# Fitting a nanobody to a helix of nitrogen regulatory protein P-II

A helical surface that mixes charged and nonpolar side chains poses an awkward chemical problem. A binder must cover the hydrocarbon while leaving the polar groups with either water or suitable partners. The target here, nitrogen regulatory protein P-II from Novosphingobium, presented such a surface to a nanobody. Every structure and binding outcome that follows is a computed prediction, with no affinity measurement behind it.

Target sequence: MGEGMTTTDAMIEIRAVIRPARLDPLRAALRQIPEFPGMSVIKIDGCSALWVEQSEPGGIKRDLLDYTPKAMVTIVAPESAVEVLIATIHRIAHTGRMGDGLIWTCRVENFIRITTPA

Starting nanobody: EVQLVESGGGLVQPGGSLRLSCAASGYPISVLRSGWYRQAPGKGREFVAAITLLGRTYYADSVKGRFTISRDNSKNTVYLQMNSLRAEDTAVYYCAALDLGYRPSEYWGQGTQVTVSS

A model of the two together, with the target as the first chain:
């Protein structure tokens, strides 16, 4: 291991689907991380495969809750920052109960910043 | 809140093998940087091996090629496979886990004795 595991900074897109109530705590926590490059948030509706399997009897009262509101968070960051960002998202979103969400990453092939800082 | 319990230590002859286990509770090991440290009598604690949240592994030069760290997320457990053991590997082996998020935290197990002797 020469200079370290992150000597070439590929850009990684981190996506997380979390409970909307966790957005404010997450933003507060991420602001404490110097490597945090910012995030985008989209409000979405989610439908979990697990609750469908668990609601077999009398599912009529679930008609009004076919989808559950969730928040999708997107962060595009250097690979060297990914571990601390994912650990933070997970800690903030985690309750141990079903529906805490999920996190995934994708490699970014091209990254262009529209405005270069002064 | 994270608790770590080591097991699998014991007495072994030179050239032998042992597998240490570190069972975690209170939080998923999959999102922690986990590893093993060891302390021989009269010496400081030294790094042995680590596995990151993303699955990358690191080893001290003294154990590289002989020891293998791995993780089983379904069992919330980290392992250290120790092969070709030598007398100088005799030590108390400690499991450690680091939450690298916005409030870094460090958790340690109680240690398990490994003795390599003829």
């Amino acid at each position: 291991m020469g200079e370290g595991m992150t000597t070439t900074d590929a850009m990684i897109e981190i996506r997380a689907v979390i409970r909307p109530a966790r957005l404010d705590p997450l933003r507060a926590a991420l602001r404490q991380i110097p490597e945090f490059p910012g995030m985008s948030v989209i409000k979405i509706d989610g439908c979990s495969a697990l609750w469908v399997e668990q609601s077999e009897p009398g599912g009529i009262k679930r008609d009004l809750l076919d989808y559950t509101p969730k928040a999708m968070v997107t962060i595009v960051a250097p690979e060297s920052a990914v571990e601390v960002l994912i650990a933070t998202i997970h800690r903030i979103a985690h309750t141990g109960r079903m529906g805490d969400g999920l996190i995934w990453t994708c490699r970014v092939e091209n990254f262009i910043r529209i405005t270069t800082p002064a | 809140e994270v608790q770590l319990v080591e097991s699998g230590g014991g007495l072994v002859q030179p050239g032998g093998s042992l597998r240490l286990s570190c069972a975690a509770s209170g939080y998923p090991i999959s999102v922690l940087r986990s590893g093993w440290y060891r302390q021989a009598p009269g010496k400081g604690r030294e790094f042995v091996a680590a596995i990151t949240l993303l699955g990358r592994t690191y080893y001290a030069d003294s154990v590289k090629g002989r020891f293998t760290i791995s993780r089983d997320n379904s069992k919330n457990t980290v392992y250290l496979q120790m092969n070709s053991l030598r007398a100088e590997d005799t030590a108390v082996y400690y499991c450690a886990a680091l939450d690298l998020g916005y409030r870094p935290s460090e958790y340690w197990g109680q240690g398990t004795q490994v003795t390599v002797s003829s």

Residues are numbered sequentially along each chain, not by an antibody scheme. The site centred on the target's helix from Val82 to Ile92. In the starting model, the nanobody's CDR1 placed Tyr27, Pro28 and Val31 against the target's His90, while Arg33 formed a salt bridge with Glu83. Leu53 and Leu54 of CDR2 covered the beginning of the helix. From CDR3, Asp99 paired with the target's Arg91, Leu100 touched Glu83, and Tyr102 lay among Ala29, Gln32, Ile33, Thr88 and Ile92.

A script chose the mutations, all in the nanobody. Each candidate was made from, and compared with, the best design up to that point, called the working design.

## CDR1 and CDR3 along the helix

The first candidate, D99N, had weaker predicted binding. The aspartate's salt bridge with the target's Arg91 gave way to simple contact from a neutral amide. The backbones of the nanobody's Tyr102 and Arg103 gained hydrogen bonds to Arg91, but its Tyr27 lost hold of Arg91 and His94. Charge may have been only part of the cost, since this disturbance of CDR1 could also have mattered.

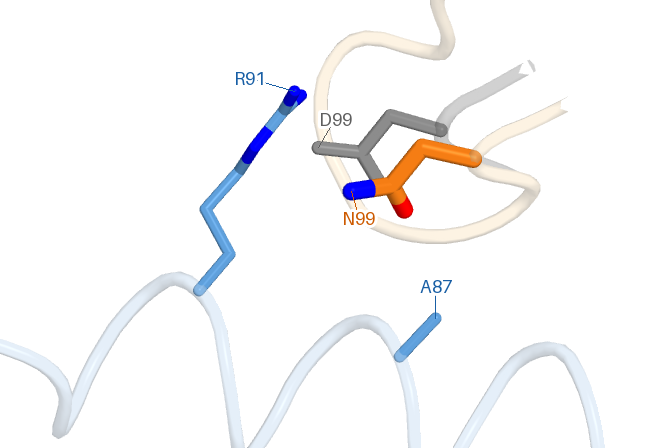
D99N is shown near the target's Ala87 and Arg91, with the old side chain in gray, the new one in orange and the target's residues in blue. Dashes in these pictures mark polar contacts in a single prediction; the text goes by what most predictions agree on, which may be fewer bonds.

With Y27S, predicted binding became much weaker. The tyrosine had rested against the target's His90, Arg91 and His94, forming hydrogen bonds to His90 and the backbone of Arg91. The serine candidate could not be placed reliably on the target. Serine retains a hydroxyl, but it probably lacked the reach and broad surface that the ring had provided.

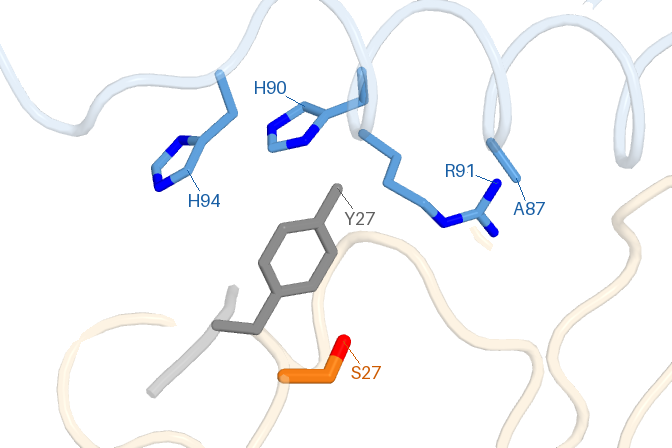
Y27S is shown with the target's Ala87, His90, Arg91 and His94.

D99V also gave far weaker predicted binding, and no dependable model of the complex emerged. Valine replaced the salt-bridging partner of the target's Arg91 with a short, branched hydrocarbon. Plausibly, it left the arginine's charged end without polar company.

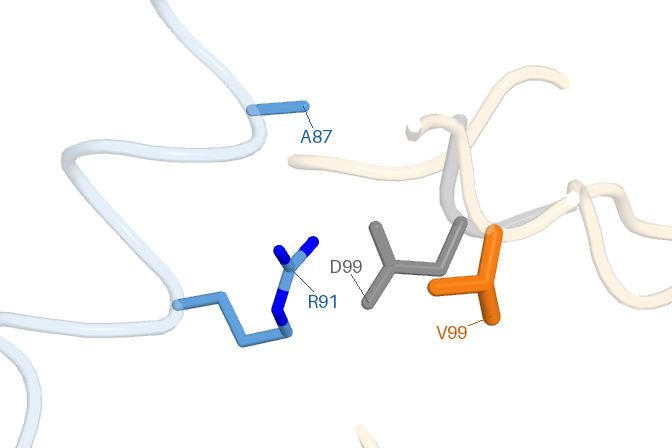
D99V is shown beside the target's Ala87 and Arg91.

Predicted binding was much weaker after V31T. The valine had leaned against the target's His90, whereas the threonine candidate had no trustworthy bound arrangement. These side chains are nearly the same shape, with a hydroxyl in place of a methyl, so the result suggested a preference for a nonpolar residue here.

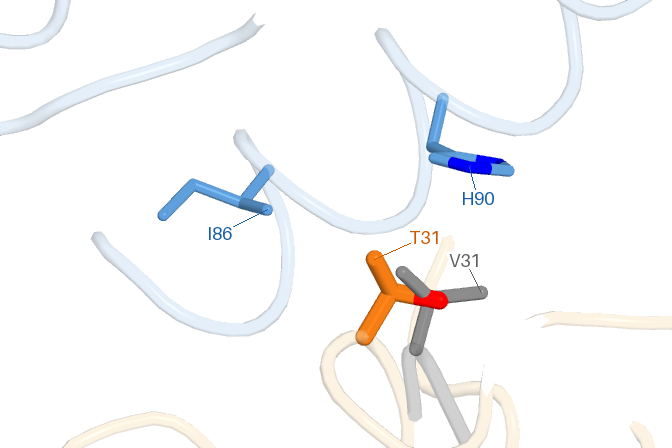
V31T is shown with the target's Ile86 and His90.

The next candidate combined V31M and L100I, and its predicted binding was stronger. Methionine kept the contact with the target's His90 and extended to Ile86, while isoleucine kept Glu83 and added Val84. In CDR2, Thr52 and the backbone of Leu54 gained hydrogen bonds to Glu83, although Leu53 left Ile86 and Arg56 lost a salt bridge with the target's Glu79. Wider nonpolar coverage was a reasonable explanation, but this comparison could not divide the credit between the mutations. Both entered the working design.

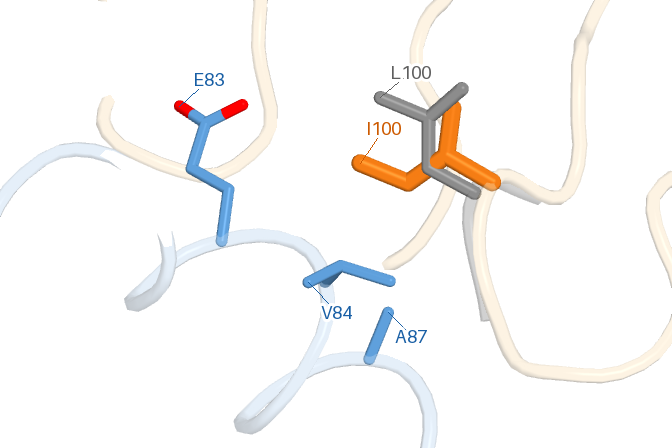
L100I is shown with the target's Glu83, Val84 and Ala87.

Y27F left predicted binding far weaker, with the nanobody's position on the target uncertain. Phenylalanine preserves the ring but lacks the hydroxyl available for hydrogen bonding near the target's His90 and Arg91. Taken with the serine result, this implied that tyrosine's value lay in carrying a polar group on a large aromatic side chain.

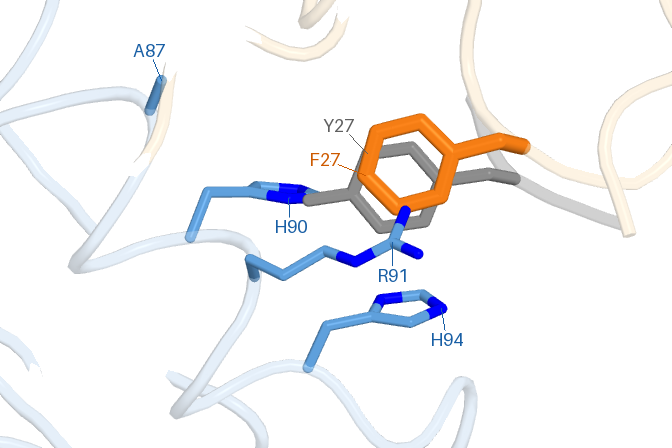
Y27F is shown with the target's Ala87, His90, Arg91 and His94.

## The surface from Glu83 to Arg91

L53I made predicted binding stronger and was carried forward. Leucine had touched the target's Glu83 and Ala87; isoleucine also reached Ile86 and made a backbone hydrogen bond to Glu83. The nanobody's Leu54 gained contact with Ile86, Ile100 with Ala87, and Arg33 closed against Glu83, although Thr52, Leu54 and Tyr102 gave up hydrogen bonds. Since leucine and isoleucine are isomers, the benefit probably came from shape, with branching nearer the backbone letting the loops settle over the helix.

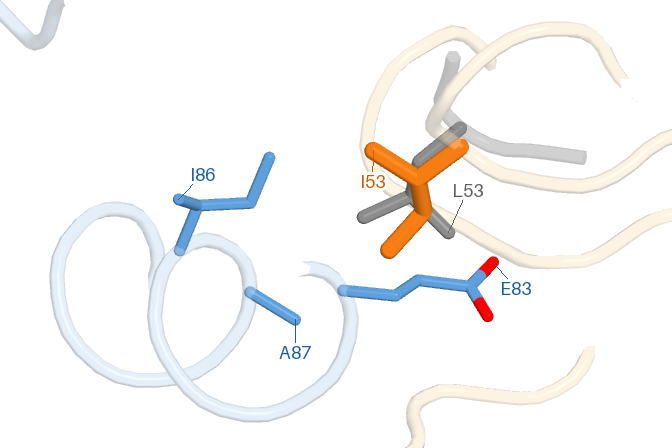
L53I is shown against the target's Glu83, Ile86 and Ala87.

The I100H candidate was predicted to bind more weakly. Isoleucine had covered the target's Glu83, Val84 and Ala87, but histidine only grazed Glu83 and Val84. The nanobody's Arg33 and Leu54 also lost packing against Glu83, and renewed contact between its Tyr102 and the target's Thr88 did not compensate. A flat, polar ring apparently fitted this largely nonpolar patch less well.

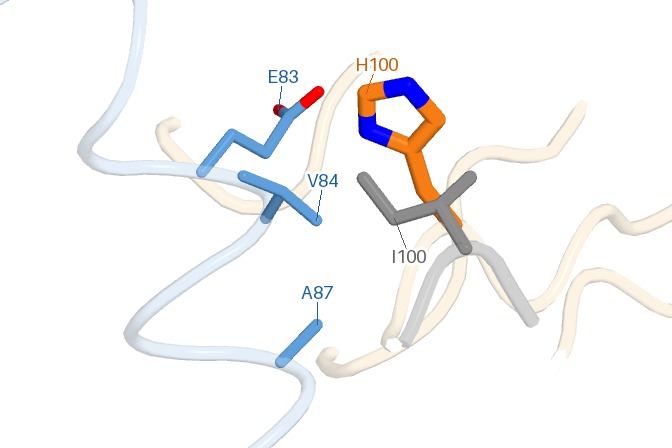
I100H is shown with the target's Glu83, Val84 and Ala87.

L32F left predicted binding essentially unchanged, and the working design kept leucine. Either side chain merely brushed the target's Arg91, so the larger ring seemingly had little to engage. Elsewhere, the nanobody's Tyr102 gained contact with Thr88 while Ile53 and Leu54 lost Ile86, shifts that may have roughly cancelled.

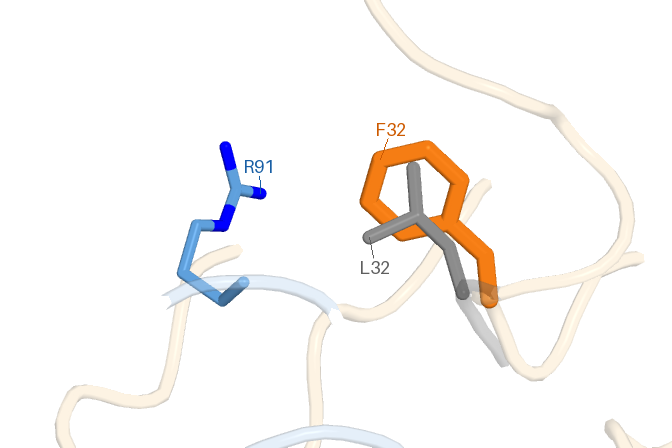
L32F is shown near the target's Arg91.

Together, I53R and L54S produced much weaker predicted binding. The original pair had covered the target's Val82, Glu83, Ile86 and Ala87, and without it no convincing complex was found. An arginine near a glutamate can look attractive, but this candidate replaced hydrophobic cover with a long charged chain and a small polar one. That exchange was the likely cause, though neither mutation could be blamed individually.

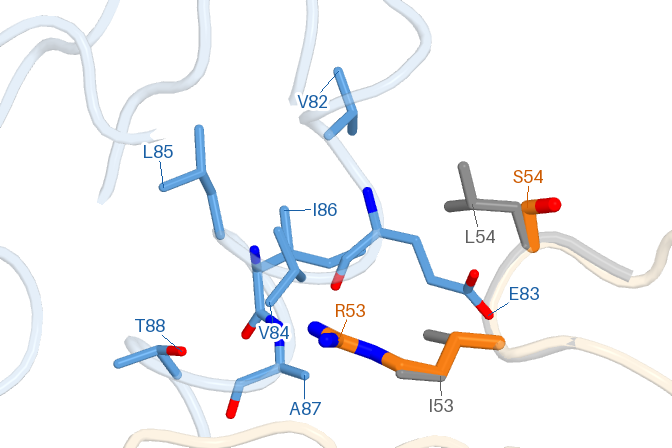
The I53R and L54S candidate is laid onto the earlier design's pose, beside the target's helix from Val82 to Thr88.

Predicted binding was weaker for the combination of I53P and D99E. Proline touched only the target's Glu83, giving up Ile86, Ala87 and the backbone hydrogen bond, as might be expected of a residue with no amide hydrogen. The nanobody's Thr52 and Leu54 formed hydrogen bonds to Glu83 instead. Glutamate kept the salt bridge with the target's Arg91 and added side-chain contact. The visible losses pointed toward proline, but the two effects were not separated.

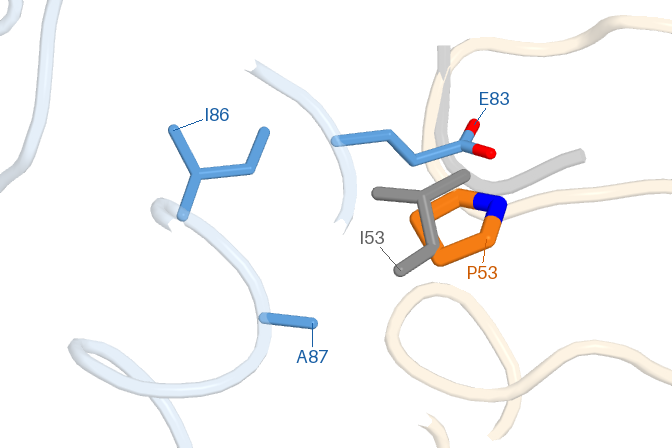
I53P is shown with the target's Glu83, Ile86 and Ala87.

I100L, which restored the starting residue, gave weaker predicted binding. Leucine still met the target's Glu83 and Val84 but missed Ala87, and the nanobody's Arg33 and Leu54 lost packing against Glu83. This reversal isolated a contribution from Ile100, at least in this working design. Hydrophobicity alone appeared insufficient, because the position of the branch also mattered.

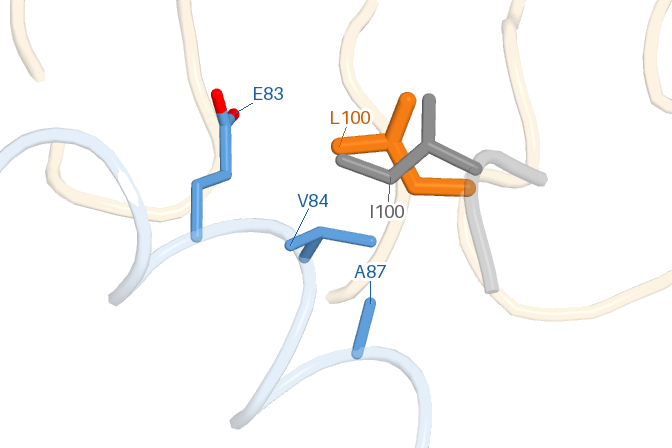
I100L is shown with the target's Glu83, Val84 and Ala87.

## The two ends of the helix

For Y27W, predicted binding was weaker. Tryptophan still lay against the target's His90, Arg91 and His94, but it made neither of tyrosine's hydrogen bonds, and the neighbouring Pro28 lost contact with His94. The large ring may have preserved a bound arrangement that phenylalanine could not, while failing to replace the hydroxyl.

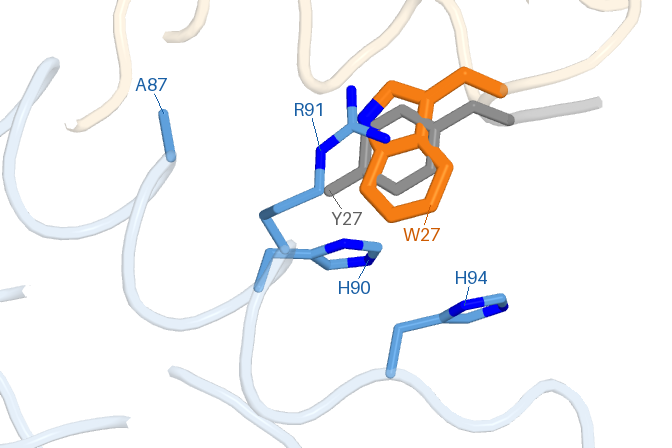
Y27W is shown against the target's Ala87, His90, Arg91 and His94.

L54P led to far weaker predicted binding. Leucine had spanned the target's Val82, Glu83 and Ile86, whereas proline retained only Glu83. The nanobody's Ile100 also lost contact with Ala87. Proline probably both uncovered the hydrophobic beginning of the helix and constrained the backbone of CDR2.

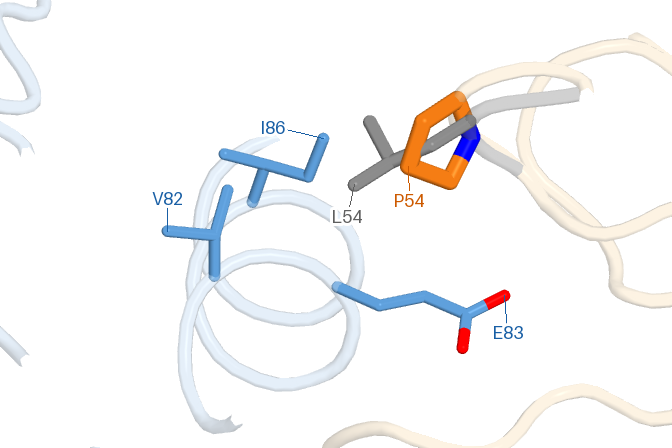
L54P is shown with the target's Val82, Glu83 and Ile86.

After Y27N, predicted binding was much weaker, and the complex could not be modelled with confidence. Asparagine can form hydrogen bonds, but it is short and has no ring to lay against the target's His90 and His94. As with serine, polarity without reach seemed inadequate.

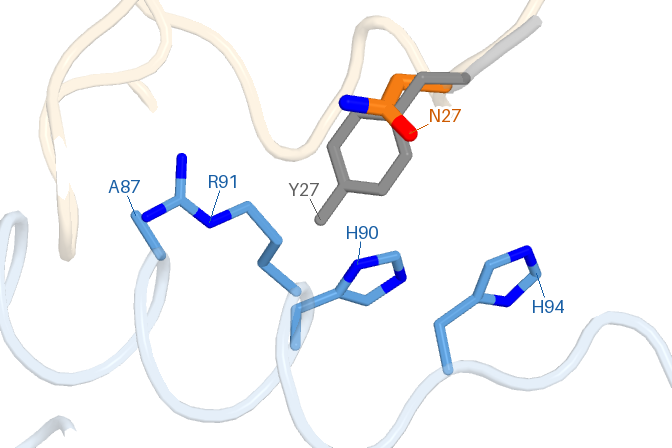
Y27N is shown with the target's Ala87, His90, Arg91 and His94.

Stronger predicted binding followed T52Y, which joined the working design. Threonine and tyrosine both touched the target's Glu83, while the nanobody's Ile53 lost contact with Ile86 and Leu54 with Glu83. The ring might have covered the glutamate more fully or steadied CDR2, but the contacts did not explain the gain.

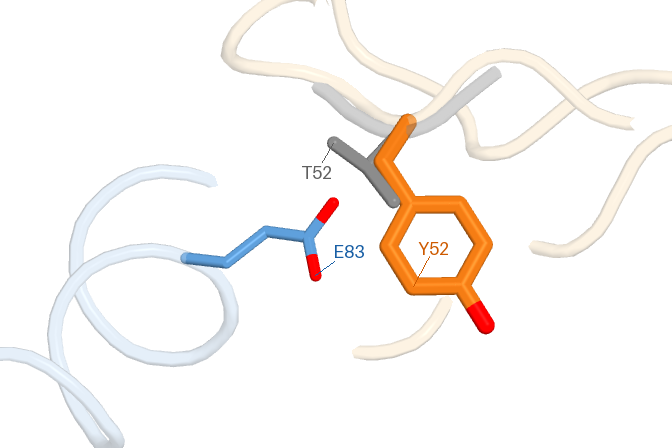
T52Y is shown beside the target's Glu83.

D99Q was predicted to bind more strongly and was retained. Glutamine gave up the salt bridge and lay against the target's Arg91, while the nanobody's Leu54 gained contact with Val82 and Glu83. The ion pair was therefore dispensable in this setting. Glutamine's extra methylene may have allowed a polar side chain to sit alongside the arginine more comfortably than asparagine had, although the two amides were tested in different working designs.

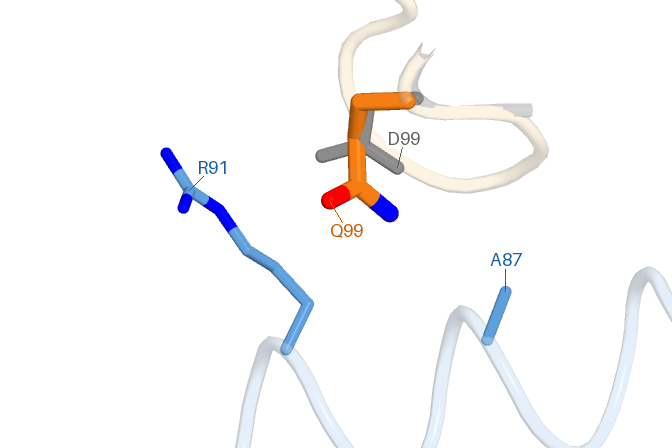
D99Q is shown with the target's Ala87 and Arg91.

## The assembled interface

This candidate was the best overall. It carried V31M, T52Y, L53I, D99Q and L100I, had a confidently modelled interface, and showed far stronger predicted binding than the starting nanobody.

Final nanobody: EVQLVESGGGLVQPGGSLRLSCAASGYPISMLRSGWYRQAPGKGREFVAAIYILGRTYYADSVKGRFTISRDNSKNTVYLQMNSLRAEDTAVYYCAALQIGYRPSEYWGQGTQVTVSS

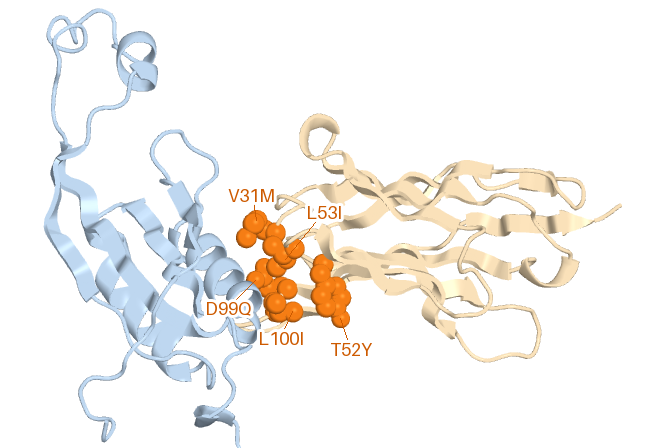
The whole final complex is shown with the target in pale blue, the nanobody in pale orange and the side chains that differ from the start as orange spheres.

## What this target wants from a binder

Around the target's His90, Arg91 and His94, the predictions favored tyrosine at nanobody position 27, supplying both an aromatic face and hydrogen bonds. They favored a nonpolar residue at 31, where methionine reached Ile86, though its separate contribution was untested. Beside Arg91, glutamine at 99 was preferred to a salt-bridging aspartate.

Over the target's Val82, Glu83, Val84, Ile86 and Ala87, the predictions favored closely fitted hydrocarbon: isoleucine at nanobody positions 53 and 100, and leucine at 54, with tyrosine alongside at 52. The nanobody's Pro28, Arg33 and Tyr102 remained in the interface but were never varied, and position 32 was indifferent to the one change tried.

The predictions argued against shrinking Tyr27 or removing its hydroxyl, and against threonine at 31, asparagine or valine at 99, and histidine or leucine at 100. They also disfavored trading the hydrophobic pair at 53 and 54 for polar residues, or placing proline there, most clearly at 54.